The target is a WXG100 family type VII secretion protein from an unclassified Paenibacillus, possibly just one domain of it. Its binding site runs mostly along helices, where aromatic and aliphatic side chains lie among polar and charged ones.

Target sequence: MVGGYSAGTIELTPEELQETADKWRRQAQDMSRTFERIQRNFFEYTESSHSQRLVPIVWDLQMSIKQLDEWHMEHTSELVDYINQKAEDFIQADSGAQ

Starting design, a 93-residue minibinder with three helices: QSAAERFNDVGLEAFRLAIRVDRIVRRAEREGDDDDDDDDEFARALRAAHDELRPVLERPRLIATTDLDIDDDDDDEADRELAALLREWEELR

Structure prediction before any mutation:
Amino acid sequence: MVGGYSAGTIELTPEELQETADKWRRQAQDMSRTFERIQRNFFEYTESSHSQRLVPIVWDLQMSIKQLDEWHMEHTSELVDYINQKAEDFIQADSGAQ
Amino acid sequence: QSAAERFNDVGLEAFRLAIRVDRIVRRAEREGDDDDDDDDEFARALRAAHDELRPVLERPRLIATTDLDIDDDDDDEADRELAALLREWEELR
Repeated sequence: MVGGYSAGTIELTPEELQETADKWRRQAQDMSRTFERIQRNFFEYTESSHSQRLVPIVWDLQMSIKQLDEWHMEHTSELVDYINQKAEDFIQADSGAQ
Repeated sequence: QSAAERFNDVGLEAFRLAIRVDRIVRRAEREGDDDDDDDDEFARALRAAHDELRPVLERPRLIATTDLDIDDDDDDEADRELAALLREWEELR
């Protein structure tokens, strides 16, 4: 396998793969902060609102947003782990061949 | 289809839906009262948005990361779209 030619005009080192994974992880964490803020907004609405009709709907949405946040973080973590494993594999193959 | 496109689908759909739902709730907080007509409109909008969220939660996991192609230009585009969406969100706060 020739790791230096994987991108046509772009060469990616194992370190650059790891940096890309870190960037994606940080971006997902920023989105999670947004999801968590929305969950807090919904919780505050359900505690302060007198609408018997809207409060249960907002509560259900809060729970669904929580599931979205958890699902998104889980899938991002799997992608990040995959990329880091590929970078580590390249390092091991390169170090063992000489 | 690259892993960045699958990541972008997941992130962008979930993020856009969450922001839209939050806007509806904020509008209900400011403008809604116990008037049945206003609550009916908000309830329909929130239920419709919730129905759009359900398929996102039911999407398959990214088990097909074996299709990940690091040298694909689509990865750069997906990164730009995610960053733009996050920036757009900060402007909405």

All structures and outcomes here are predictions from a structural model and have not been verified by experiment. Each variant edits the working design, meaning the best binder so far, and is compared with it.

In the binder, Ala18 of helix 1 rests against target Phe35, and Val56 of helix 2 against target Leu68 and Trp71. What happens with A18F and V56I?

Result: The variant ranks far worse, and the starting design stays. No reliable pose emerges, so the new contacts are unknown. A phenyl ring may not fit where a methyl group meets target Phe35, though the larger isoleucine could also contribute.

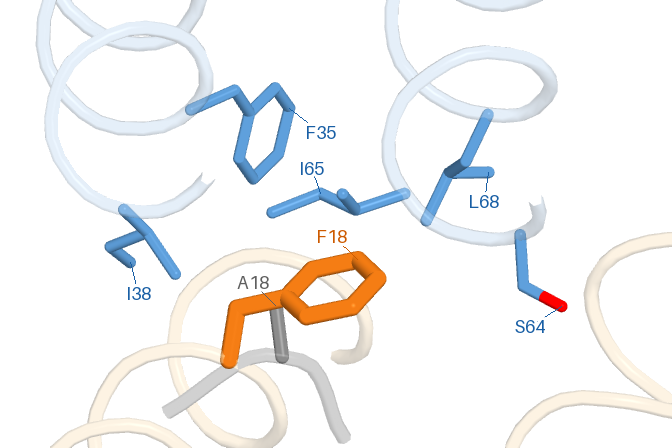
A18F is shown with the old side chain gray, the new one orange, and target residues including Phe35, Ile38 and Ile65 blue. Dashes in these pictures mark polar contacts in a single prediction; the description keeps to bonds found in a majority of the models.

A43W and T65W put two tryptophans on binder helix 2, where Ala43 only grazes target Arg53, Leu54 and Ile57, and Thr65 has no lasting partner. How does the added bulk fare?

Result: Computed binding goes down sharply, and the binder cannot be placed with confidence. An indole at position 43 may collide with the target helix that alanine just clears. Both edits are dropped.

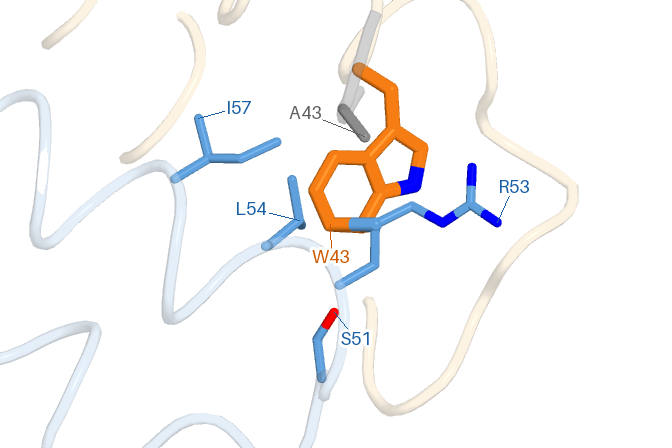
A43W is shown beside target Arg53, Leu54 and Ile57.

Binder Val25, in helix 1, nestles among target Phe42, Tyr45 and Val58, while binder Leu53, in helix 2, brushes target Leu61 and Leu68. What do V25P and L53F do?

Result: The predicted effect is strongly negative, with no dependable pose, so neither edit is kept. Proline lacks the backbone NH that a helix uses for hydrogen bonding, and it probably distorts helix 1 at a hydrophobic contact. The share due to L53F is unknown.

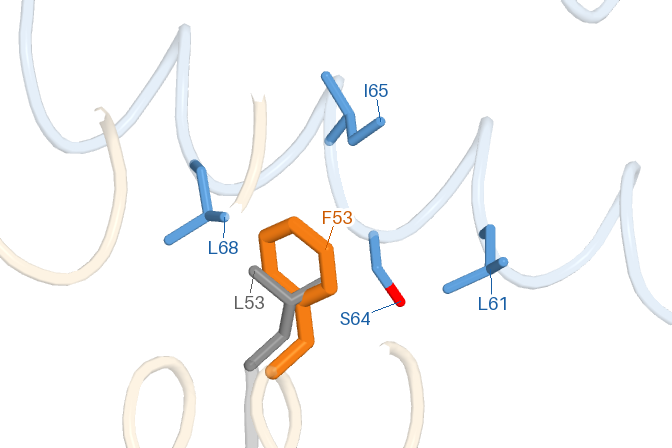
L53F appears with target Leu61, Ser64, Ile65 and Leu68.

L46V and L57M exchange two leucines of binder helix 2 for other hydrophobic residues. The first leucine contacts target Ile57 and Leu61, the second target Ser64, Gln67 and Leu68. Where does this variant rank?

Result: It is far inferior by the score and is discarded. Its placement is too uncertain to reveal contacts. Valine is shorter than leucine and less suited to a helix, so position 46 may lose both reach and stability.

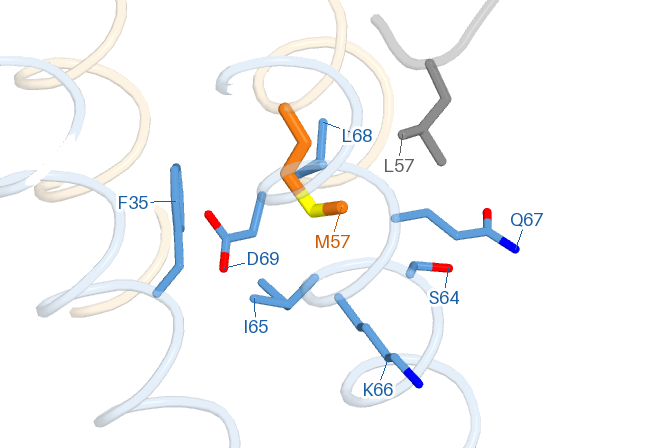
L57M is laid onto the earlier pose near target Ser64, Gln67 and Leu68.

Binder Pro60, late in helix 2, lightly touches target His75, and binder Asp71, in a loop, makes no consistent contact. What follows from P60F and D71T?

Result: The pair is predicted to strengthen binding, and this variant becomes the working design. Binder Phe60 lies against target Trp71 and His72, while binder Thr71 still lacks a steady partner. The pose shifts: among other changes, target Trp71 trades binder Val56 for binder Leu57 and Arg61, and binder Ala4 leaves target Trp24. Adding aromatic packing while removing a helical proline is a plausible reason, although the edits are not tested separately.

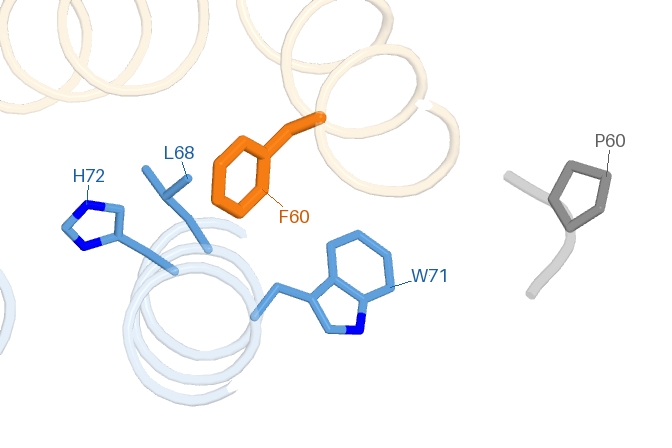
P60F is shown by target Leu68, Trp71 and His72, with the old binder laid onto the new pose.

Near the end of binder helix 1, Ala28 skims target Tyr45 and Leu54, and binder Glu29 leans on that same tyrosine. How do A28R and E29D compare?

Result: They rank far worse and are left behind. Binder Arg28 reaches target Leu54, and binder Asp29 still meets target Tyr45. Elsewhere some contacts form, but binder Phe7, Leu82 and Leu86 lose target Trp24, Ile83 and Thr20, respectively. Those distant losses and aspartate's poor fit to helices may outweigh the gains.

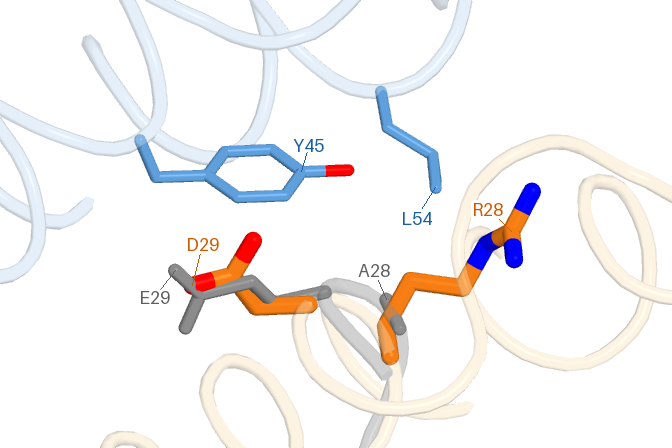
A28R and E29D are drawn with target Tyr45 and Leu54.

R26L and E29I replace two charges on binder helix 1 with hydrocarbon. The arginine just reaches target Asn41, and the glutamate contacts target Tyr45. What is the predicted effect?

Result: It is strongly negative, and the working design stands. Binder Ile29 keeps the tyrosine contact, while binder Leu26 has no steady partner. Binder Asp22 loses its hydrogen bond to target Asn41 and its contact with target Phe42, and binder Val25 loses target Tyr45. The edits seem to unsettle their neighbours' packing.

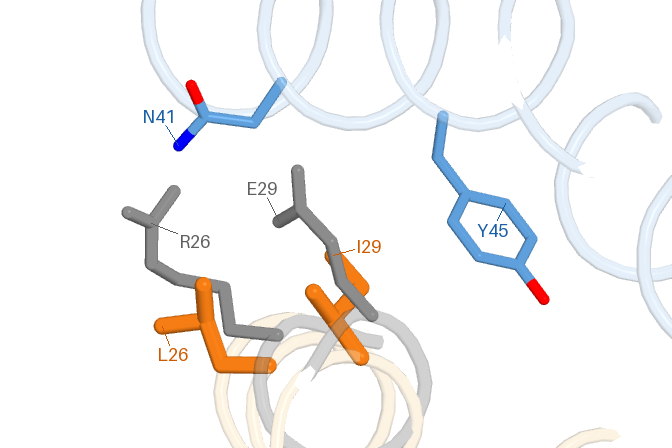
E29I and R26L appear beside target Asn41 and Tyr45.

Binder Leu57 now touches target Ser64, Leu68 and Trp71, while binder Leu82, in helix 3, meets target Ile83. What comes of L57G with L82F?

Result: Computed binding is about the same, and the edits are not adopted. Binder Gly57 retains only faint contact with target Leu68 and Trp71, and in a shifted pose binder Phe82 settles on target Gln27 and Met31. New packing, including binder Ala3 and Ala4 against target Trp24, may offset the missing leucine side chain.

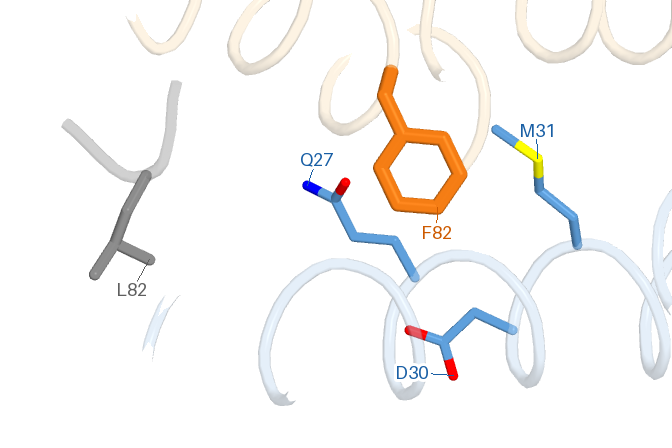
L82F is shown near target Gln27, Asp30 and Met31, with the old binder laid onto the new pose.

Binder Phe7, in helix 1, contacts target Trp24 and His75. Binder His50, in helix 2, sits against target Asp60, Leu61 and Ser64 and hydrogen-bonds to the serine. How do F7K and H50Y fare?

Result: This variant is predicted to weaken binding greatly, yields no trustworthy pose and is rejected. Lysine probably puts a charge where a ring suits the aromatic surface, and tyrosine may be too long to preserve histidine's hydrogen bond.

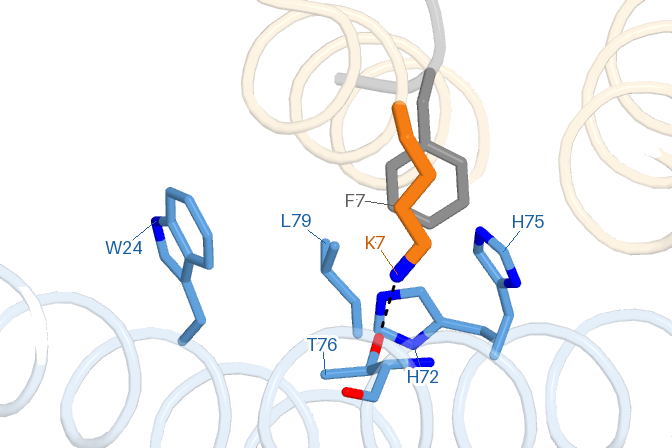
F7K is shown among target Trp24, His72, His75 and Leu79.

A14V enlarges a binder helix 1 residue that touches target Leu68, and W89F shrinks a helix 3 ring that touches target Trp24. How does computed binding respond?

Result: It goes down steeply, so neither edit stays. Both contacts persist, binder Phe89 adds target Thr20 and Lys23, and binder Ala18 adds target Ile65. These contacts do not explain the drop, though valine's lower helix propensity might play a part.

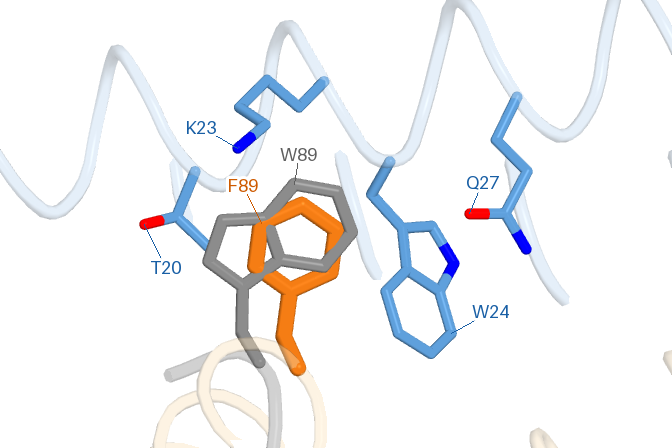
W89F appears with target Thr20, Lys23, Trp24 and Gln27.

On binder helix 3, Asp79 forms a salt bridge with target Lys86, whereas binder Ala83 has no regular contact. What do D79E and A83M change?

Result: The ranking hardly moves, and the working design is retained. Binder Glu79 only grazes the lysine, while binder Met83 finds target Leu12 and Thr20. The added packing may roughly repay the lost salt bridge.

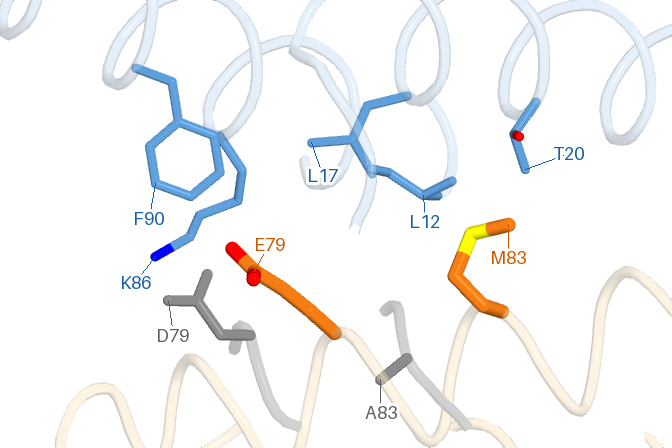
D79E and A83M are shown by target Leu12, Thr20 and Lys86, with the old binder laid onto the new pose.

Binder Val25 faces target Phe42, Tyr45 and Val58, and binder Phe60 faces target Trp71 and His72. What happens when V25Q and F60Q put glutamine at both sites?

Result: By the score the variant is far inferior, and it is set aside with its pose unresolved. Polar amides are costly to bury without hydrogen-bond partners, so they probably substitute poorly in these largely hydrophobic patches. Either edit could dominate.

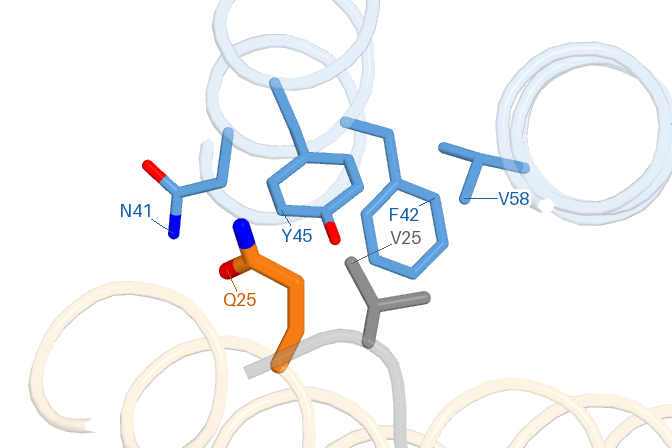
V25Q is drawn with target Phe42, Tyr45 and Val58.

Binder Asn8, in helix 1, brushes target Trp24, and binder Arg61, in helix 2, lies along target Trp71. How does a variant with N8A and R61W rank?

Result: It ranks far worse and is not kept. Binder Ala8 has no stable contact, and binder Trp61 still meets target Trp71, but binder Leu57 loses that ring. The new indole may displace the leucine, yet with other contacts gained, the size of the drop is unexplained.

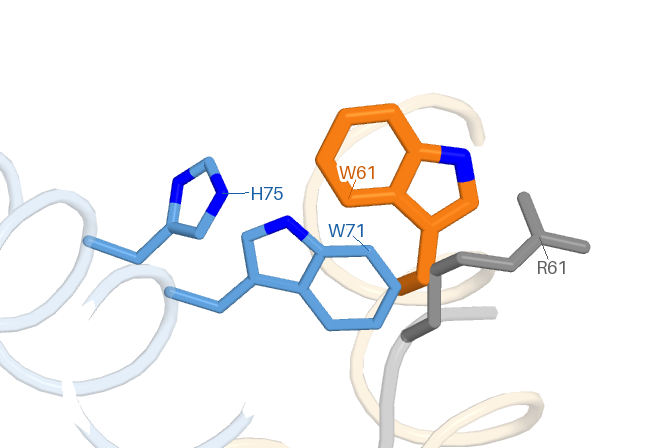
R61W appears next to target Trp71 and His75.

N8T alters the same lightly engaged binder asparagine, while F15Y adds a hydroxyl to the helix 1 ring covering target Met31, Thr34 and Phe35. What is the outcome?

Result: The predicted effect is about neutral, so the working design remains. Binder Tyr15 keeps the same partners, and binder Thr8 has no steady one. Preserving the six-membered ring probably preserves the fit.

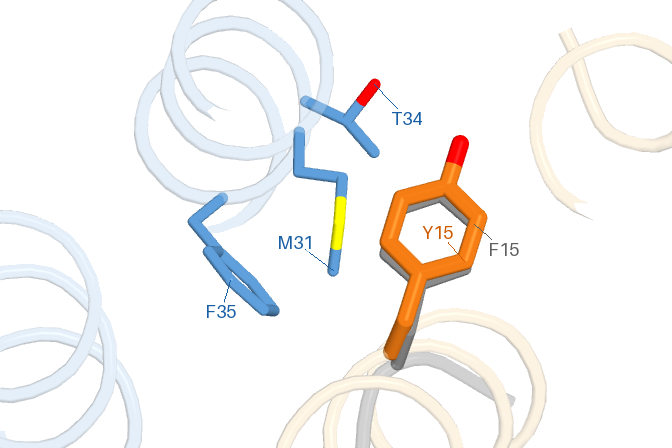
F15Y is shown against target Met31, Thr34 and Phe35.

F15W places a larger ring over target Met31, Thr34 and Phe35, and A43G removes the binder methyl that skims target Arg53, Leu54 and Ile57. What do they do together?

Result: They are predicted to weaken binding and are dropped. The pose shifts, with binder Trp15 keeping its partners and adding a hydrogen bond to target Thr34. Binder Gly43 is only just in touch with target Leu54 and Ile57, and binder Leu86 loses target Thr20. Glycine may loosen helix 2, or the larger ring may force a poorer overall fit.

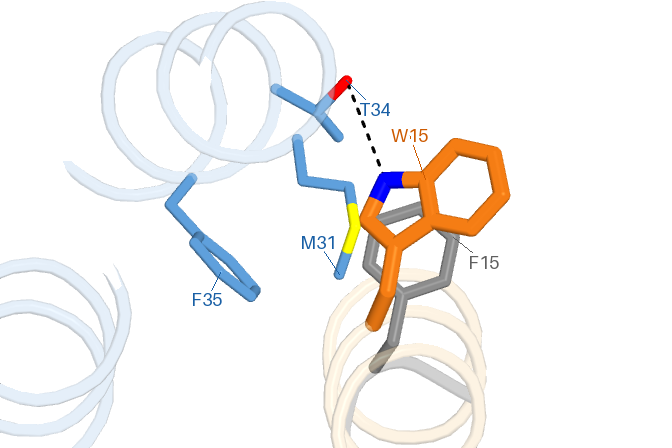
F15W is drawn with target Met31, Thr34 and Phe35.

In binder helix 1, Ala18 contacts target Phe35, and its neighbour Ile19 lightly meets target Ile38. What follows from A18E and I19L?

Result: Computed binding falls a long way, no credible pose is found, and the edits are discarded. Burying a carboxylate beside target Phe35 is a likely cost. Together with the A18F variant, this suggests that binder position 18 has little spare room.

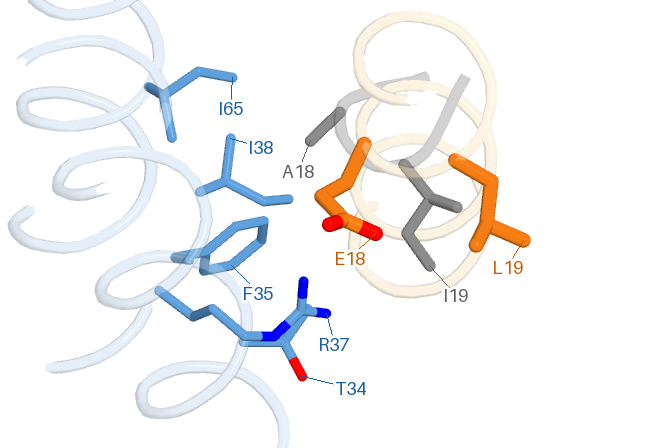
A18E and I19L are laid onto the earlier pose near target Phe35, Ile38 and Ile65.

Binder Gly11, in helix 1, makes glancing contact with target Met31, as does binder Leu68, in a loop, with target Leu79. How do G11S and L68V fare?

Result: The variant is superior by the score and becomes the working design. Binder Ser11 brushes target Met31 and His72, binder Val68 has no lasting contact, and binder Leu57 regains target Gln67. Such small changes explain little, but replacing a flexible glycine may steady helix 1.

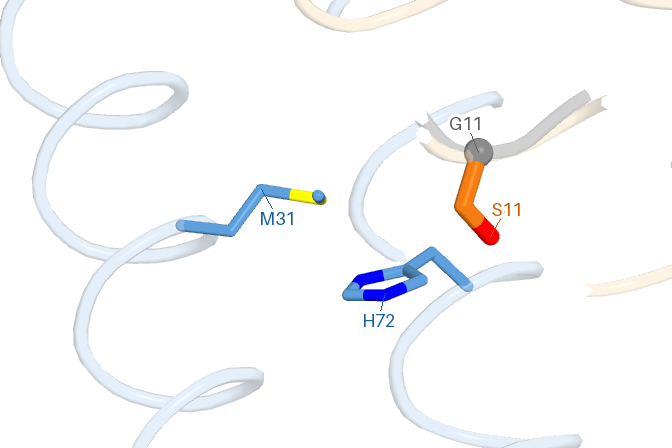
G11S appears with target Met31 and His72.

Binder Ala14 rests on target Leu68, and binder Ala43 now rests on target Arg53. What happens with A14V and A43D?

Result: The predicted effect is strongly negative, and the working design is unchanged. Binder Val14 adds target Phe35, and binder Asp43 forms a salt bridge with target Arg53 and touches target Ile57, while binder Leu57 loses target Ser64. Both variants containing A14V rank far worse, which suggests that valine wedges the surfaces apart or strains its helix, although it is never tested alone.

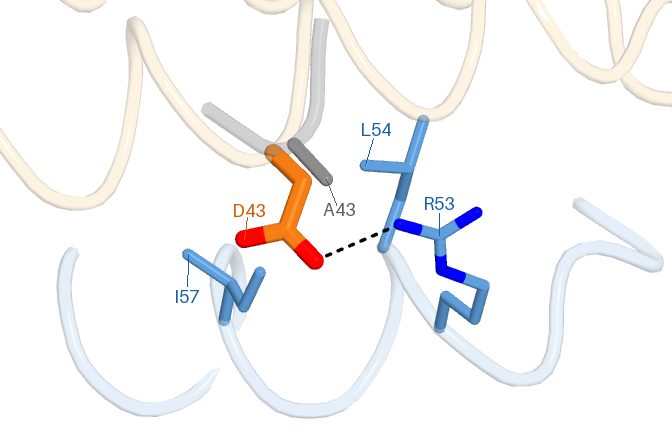
A43D is shown beside target Arg53, Leu54 and Ile57.

The best design overall carries G11S, P60F, L68V and D71T. It ranks far better than the start, and its interface is predicted with confidence.

Final sequence: QSAAERFNDVSLEAFRLAIRVDRIVRRAEREGDDDDDDDDEFARALRAAHDELRPVLERFRLIATTDVDITDDDDDEADRELAALLREWEELR

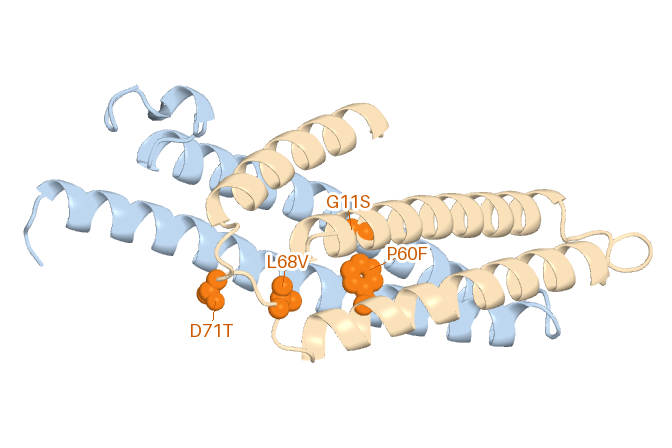
The final complex is shown with the target pale blue, the binder pale orange and the side chains that differ from the start as orange spheres.

For this target, the predictions favor hydrophobic packing from well-formed helices. On binder helix 1, that means an aromatic residue at 7 against target Trp24 and His75, phenylalanine or tyrosine at 15 over target Met31 and Phe35, small alanines at 14 and 18, and valine at 25 by target Phe42 and Tyr45. On helix 2, they favor leucine at 46, histidine at 50 bonding to target Ser64, and phenylalanine at 60, which ends up against target Leu68 and His72. Binder Leu82, Leu86 and Trp89 on helix 3 cover the area around target Trp24 and Gln27. Salt bridges complete the modelled interface, joining binder Asp22 to target Arg37, binder Asp40 to target Arg53, and binder Asp75 and Asp79 to target Lys86.

Because the edits come in pairs, each single-position preference is an inference. With that caution, the predictions disfavor extra bulk at binder positions 14, 18 and 43, lysine or glutamine in place of the hydrophobic residues at 7, 25 and 60, and proline within the contacting helices. A new hydrogen bond or salt bridge does not ensure better predicted binding, so the fit of the whole helical face is the thing to preserve.